Researcher: The binder covers a surface of the bacterial UPF0235 protein ENN18_04620 made of several strands and their adjoining loops.

The target sequence is MFLQPSTDGVLLRVYVQPKASREGIAGYHGDALKIRLKAPPVEGEANAACIRFLASLFGLPQTNLSIKTGHKSRLKLIEMEGVSIEEIRKVIVAQPALSS

The starting design, a 72-residue minibinder, is KREAIKRLKELFKDEPEFLFILQFYEELEEEEGEEEYKEDKIEALNLLYEAAEKFGGKHIKEAIELIEILKQ

How do they meet?

Modeller: All structures and binding effects here are computed predictions, not measurements. The binder's second helix lies across target strand residues including L11, R13, L75 and L77. Its third helix meets target T69 and the loop from G70 to S73. Each candidate is compared with the current lead, initially the starting design.

Researcher: Is the binder predicted to bind better with D40I/L47E?

Modeller: No, much worse, with no reliable pose. Binder D40 hydrogen-bonds to the backbone of target H71, K72 and S73, which isoleucine's side chain cannot do. L47E also puts a charge where leucine rests against target K68 and T69. Either could be responsible.

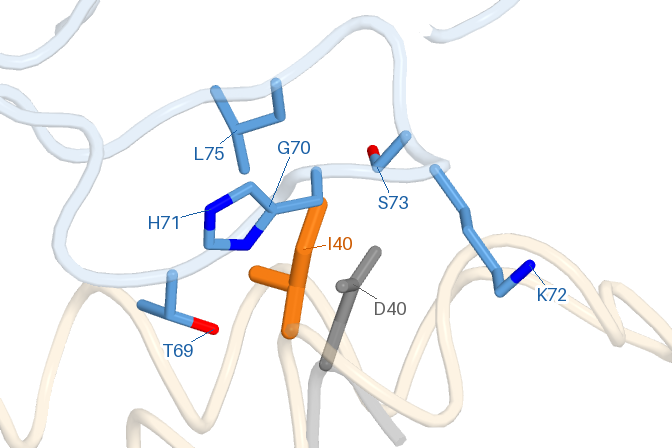
D40I is overlaid on the earlier pose beside target T69 to S73, with the old side chain gray, the new one orange and target residues blue. Throughout, dashed lines are the polar contacts of just the one model drawn; the description keeps to bonds found in a majority of the models.

Researcher: Is predicted binding enhanced by E17R/F20L/D40Q?

Modeller: No, greatly diminished, and the placement is uncertain. E17R reverses a charge beside target T7, F20L removes a ring nestled among target L11, R13 and L77, and D40Q lengthens and neutralizes the loop-binding side chain. Their effects cannot be separated.

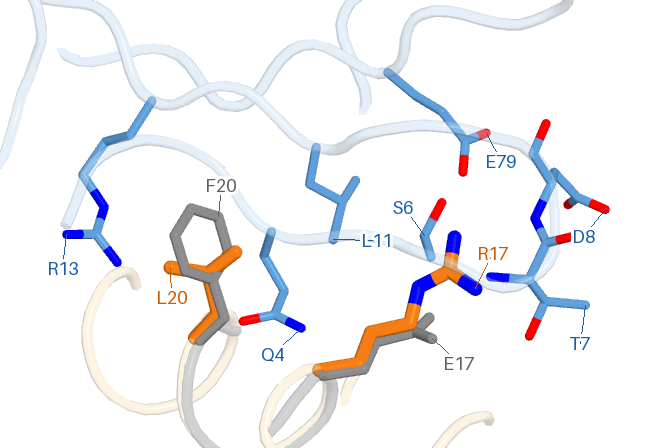
F20L and E17R are overlaid on the earlier pose near target Q4, T7, L11 and R13.

Researcher: Does E17S/K54H make a better or a worse binder in the model?

Modeller: A much worse one, lacking a dependable pose. Both original residues hydrogen-bond to target T7, and the shorter replacements may not reach it.

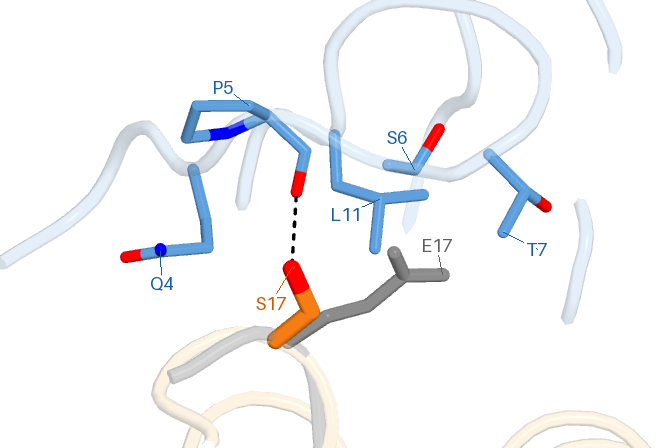
E17S is shown with target S6, T7 and L11.

Researcher: Should we expect better binding with E17F/K54R?

Modeller: No, worse. Binder F17 packs against target S6 and L11 but loses the hydrogen bond to the T7 backbone, while R54 keeps its own bond to T7. The added nonpolar contact may not repay the lost polar one.

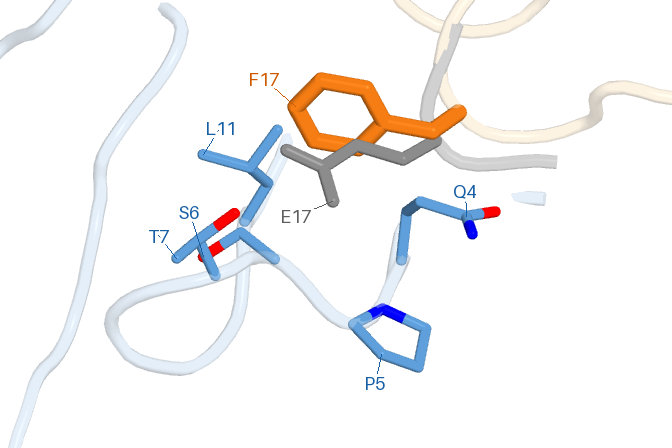
E17F is shown near target S6, T7 and L11.

Researcher: Does P16S/I60L/E68D enhance computed binding?

Modeller: No, it is essentially unaltered, so the lead stays. Serine hydrogen-bonds to target Q4, where proline packed. Binder positions 60 and 68, in the fourth helix, make no lasting target contact before or after.

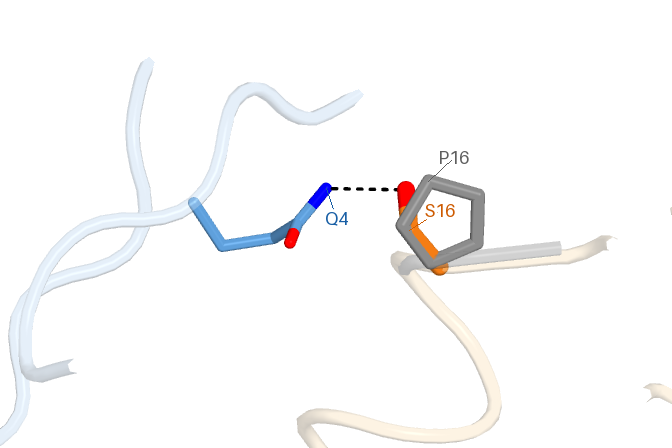
P16S is shown beside target Q4.

Researcher: Where does E17D/E31D leave the predicted binding?

Modeller: Much worse, with no trustworthy pose. Both substitutions keep the charge but shorten the side chain, so reach may matter for the hydrogen bonds to target T7 and H29, respectively.

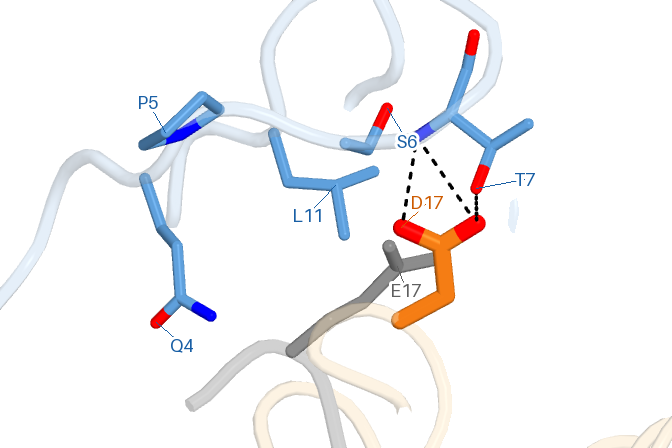
E17D is shown with target Q4 to T7 and L11.

Researcher: Does the model favor F20E/E31T/K54H?

Modeller: No, it fares far worse and finds no settled position. F20E puts a carboxylate into a partly nonpolar patch around target L11 and L77, which is probably costly. The other substitutions shorten the partners of target H29 and T7.

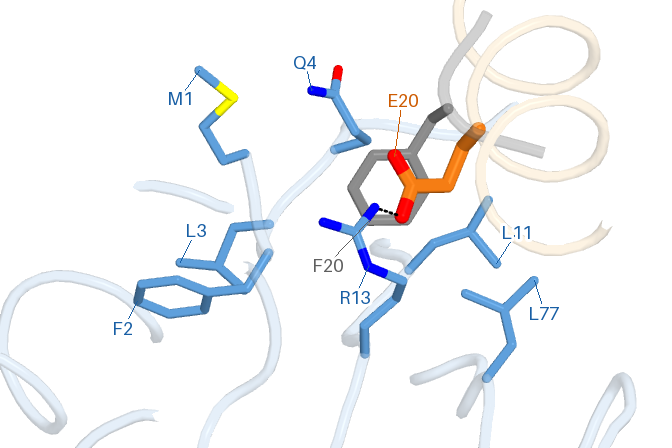
F20E is shown among target F2, L11, R13 and L77.

Researcher: Is binding expected to strengthen with F24P/K54H?

Modeller: No, it weakens sharply, and the pose is unresolved. Binder F24 lies against target R13, T69 and L75 to L77. Proline removes that ring and probably disrupts the second helix, while histidine may miss target T7.

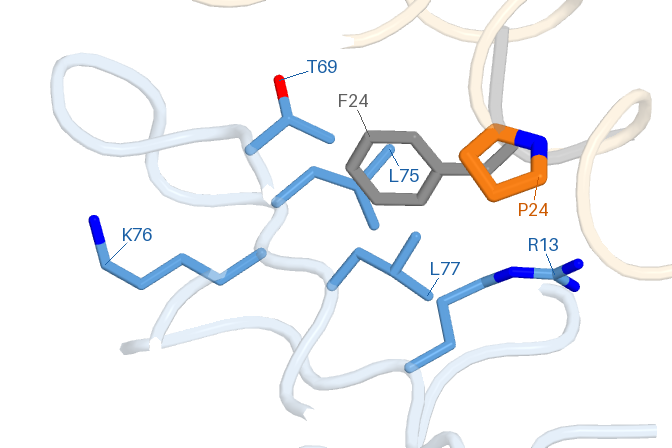
F24P is overlaid on the earlier pose near target R13, T69, L75 and L77.

Researcher: Is F20W/A44I predicted to be better or worse?

Modeller: Far worse, without a credible pose. Tryptophan is larger than the already well-surrounded F20, and isoleucine adds bulk where binder A44 just grazes target T69. Crowding is plausible at either site.

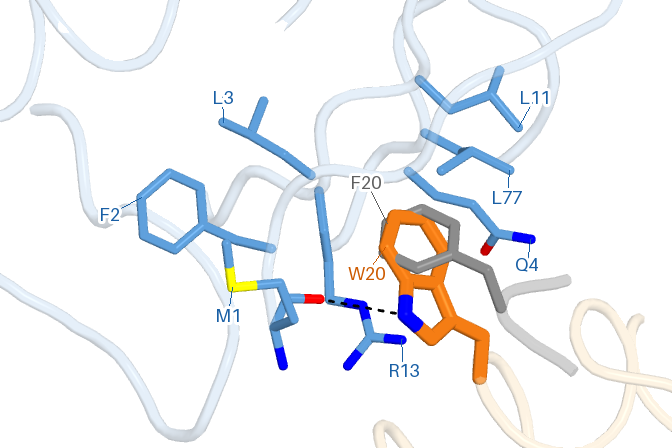
F20W is shown among target F2, L11, R13 and L77.

Researcher: Does the modelled binder do better with P16S/F24V/K54L?

Modeller: No, much worse, and it cannot be placed reliably. P16S was tolerated earlier, so suspicion falls on valine, which covers less of the target than F24, and leucine, whose side chain cannot hydrogen-bond to target T7.

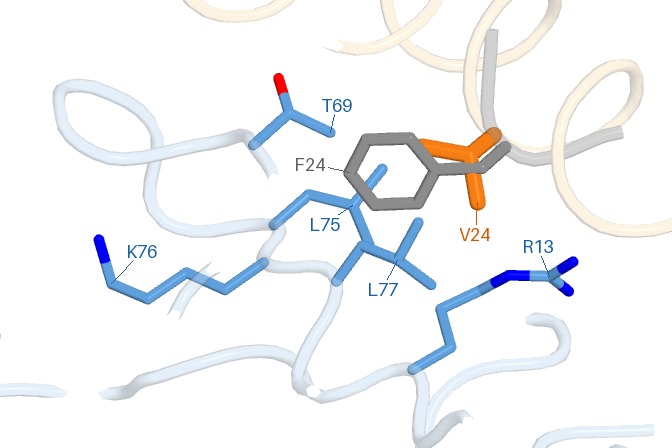
F24V is overlaid on the earlier pose beside target T69, L75 and L77.

Researcher: Does P16V/D40E raise the predicted affinity?

Modeller: No, it falls steeply. Valine still packs against target Q4. Binder E40 keeps the backbone bond to target T69 and the bond to K72, but loses those to H71 and S73. The loop seems to suit aspartate's shorter reach, though P16V may contribute.

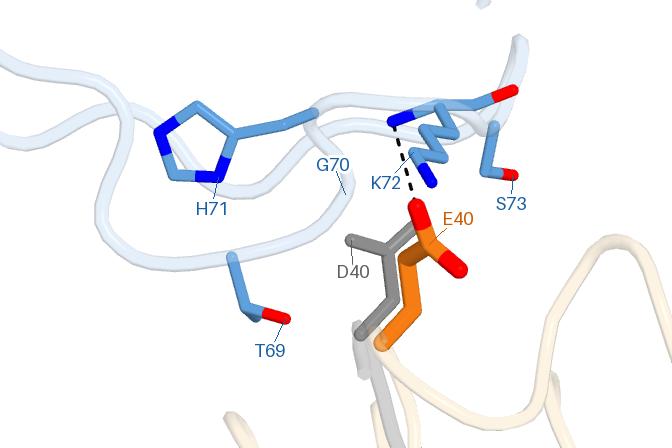
D40E is shown against target T69 to S73.

Researcher: What kind of binder does the model make of E27M/A44S/K54R?

Modeller: A much better one, and it becomes the current lead. Where binder E27 packed only against target L75, methionine also reaches R13 and D31. A flexible, uncharged chain plausibly fits better beside that leucine and aspartate. Binder S44 gains a hydrogen bond to target T69, and R54 adds packing to its bond with T7. Elsewhere, binder L28 now meets target L75, and binder E43 bonds to the backbone of target G70. No single substitution can be credited.

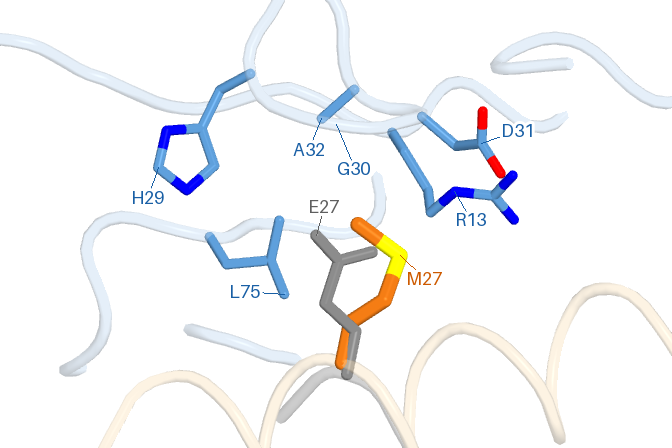
E27M is shown with target R13, D31 and L75.

Researcher: Is this lead predicted to bind better with F24V/L28K/F55A?

Modeller: No, far worse, with no convincing pose. F24V shrinks one partner of target L75, and L28K charges another. Binder F55 only brushes target T7, but losing its ring might loosen the binder's own fold.

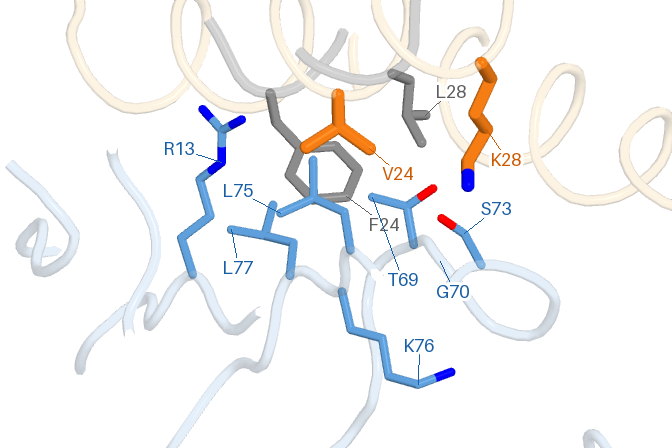
F24V and L28K are shown near target T69, L75 and L77.

Researcher: Is computed binding enhanced by F20K/E36K/L47F?

Modeller: No, heavily diminished, and the arrangement is uncertain. The lysines bring positive charge near target R13 and K72, respectively, so repulsion is possible. F20's ring is also lost, and L47F adds bulk against target K68 and T69.

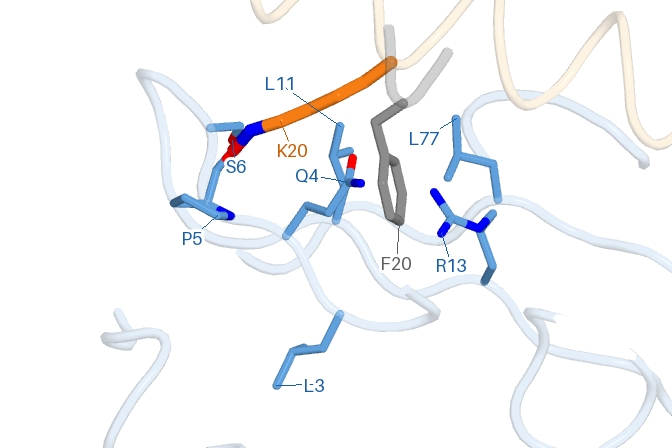
F20K is shown near target L11, R13 and L77.

Researcher: Does F24L/E39F yield a better or a worse predicted binder?

Modeller: A much worse one. Leucine keeps most of F24's partners but loses target K76. Binder F39 gives up the salt bridge to target K72 and makes no stable contact instead. Both losses could matter.

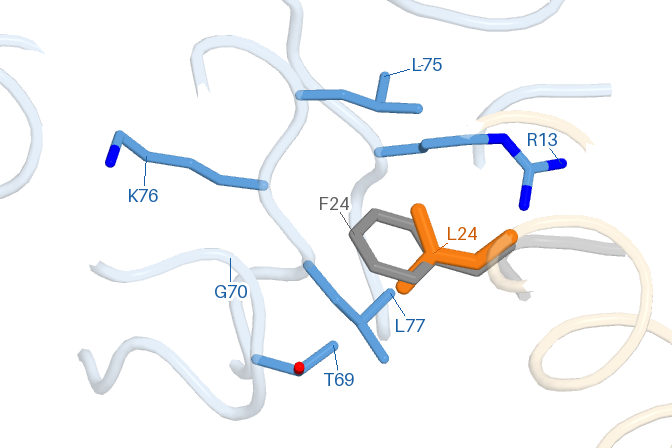
F24L is shown with target R13, T69 and L75 to L77.

Researcher: Would the model expect tighter binding with P16S/Y25F/S44I?

Modeller: No, weaker. Binder S16 again bonds to target Q4, and position 25 stays out of steady contact. Binder I44 replaces a hydrogen bond to target T69 with packing. Binder Q23 also loses its packing on target R13, and binder E43 its bond to target G70. Extra bulk at 44 may shift the fit.

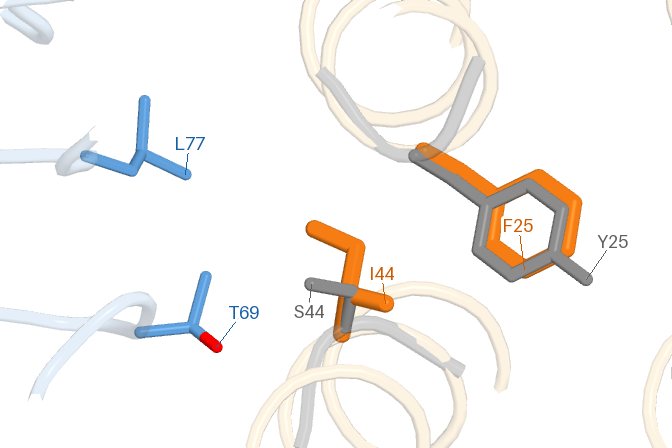
S44I and Y25F are shown with target T69 and L77.

Researcher: Does E17R/F24L/L28I strengthen predicted binding?

Modeller: No, it is greatly reduced, with no secure placement. Arginine replaces a glutamate that now bonds to both the backbone and side chain of target T7. The other substitutions reshape the packing around target L75. Any of them could contribute.

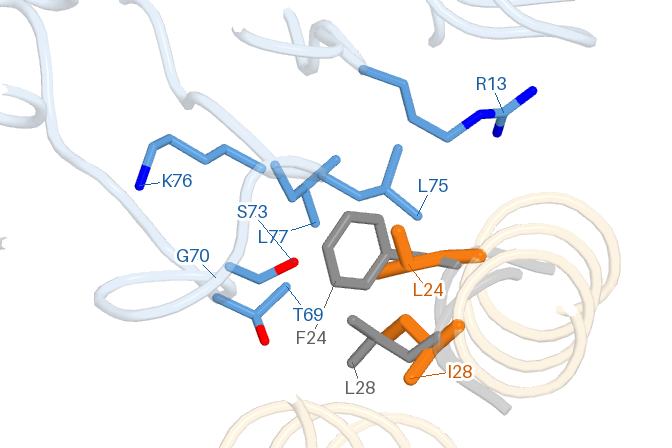
F24L and L28I are shown near target T69, L75 and L77.

Researcher: Is F24Y/E32N a better or a worse binder in the prediction?

Modeller: A better one, and it takes over as the current lead. Tyrosine keeps the packing on target T69 and L75 to L77, though not R13, and adds hydrogen bonds to the backbone of G70 and L75. Binder D40 gains a bond to the side chain of target S73, while binder E43 and S44 lose theirs to target G70 and T69, respectively. Binder loop position 32 has no steady contact on either side of this change, so the new hydroxyl is the likelier cause, although it is not isolated.

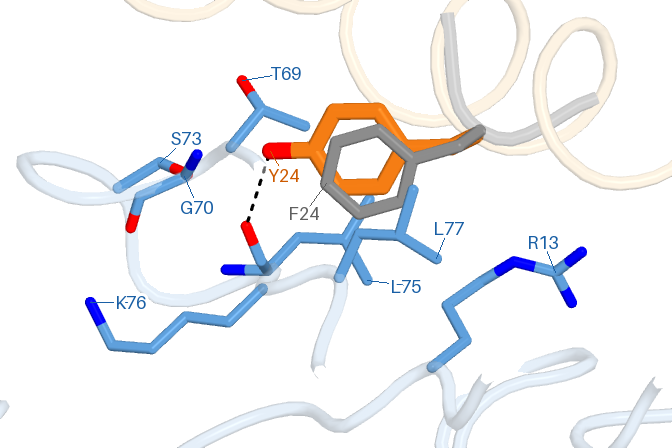
F24Y is shown with target T69, G70 and L75 to L77.

Researcher: Is binding predicted to improve with E17Q/E39L?

Modeller: No, it is much worse. Binder Q17 keeps the bond to target T7's backbone and adds packing on L11, but loses the bond to T7's side chain. Binder L39 hardly reaches target K72, so the salt bridge goes. Binder Y24 regains target R13, while binder D40 loses its side-chain partner at target S73. The lost polar contacts probably outweigh the added packing.

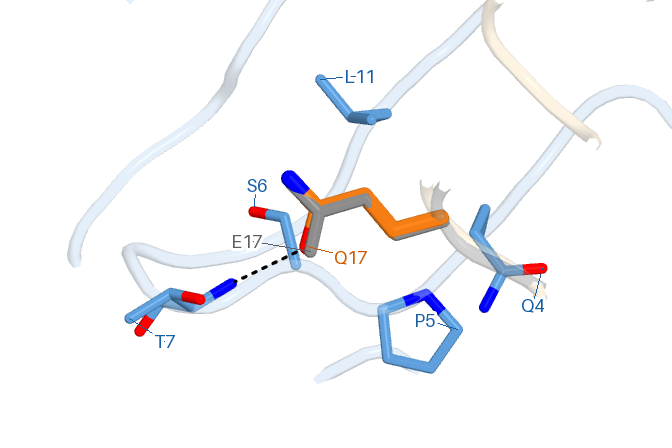
E17Q is shown beside target S6, T7 and L11.

Researcher: Which design comes out best overall?

Modeller: The one carrying F24Y/E27M/E32N/A44S/K54R, predicted to bind far better than the start, with a confidently modelled interface.

Its sequence is KREAIKRLKELFKDEPEFLFILQYYEMLEEENGEEEYKEDKIESLNLLYEAAERFGGKHIKEAIELIEILKQ

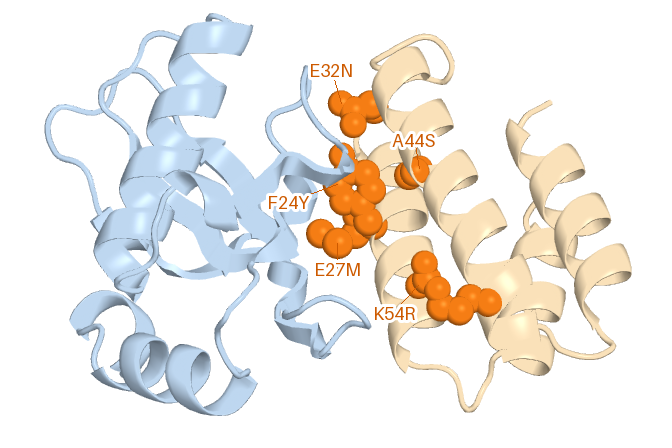
The final complex shows the target in pale blue, the binder in pale orange and the substituted side chains as orange spheres.

Researcher: What does this target want from a binder?

Modeller: Substitutions always came in groups, so each preference is an inference. On the binder's second helix, the predictions favor phenylalanine at 20 against target L11, R13 and L77, tyrosine at 24 to combine packing with bonds to the target backbone, and methionine at 27 beside target L75.

Around those, they favor polar side chains of the right length: binder D40 at the target loop from H71 to S73, binder E39 against target K72, and binder E17 with arginine or lysine at 54 near target T7. Binder E31, E43 and L47 keep their contacts with target H29, H71 and T69, respectively. Position 44 seems best kept small, whereas 16 tolerates serine.

The predictions argue against charging or resizing binder F20, putting smaller nonaromatic residues at 24, lengthening or neutralizing D40, and trading the glutamates at 17 and 39 for nonpolar side chains.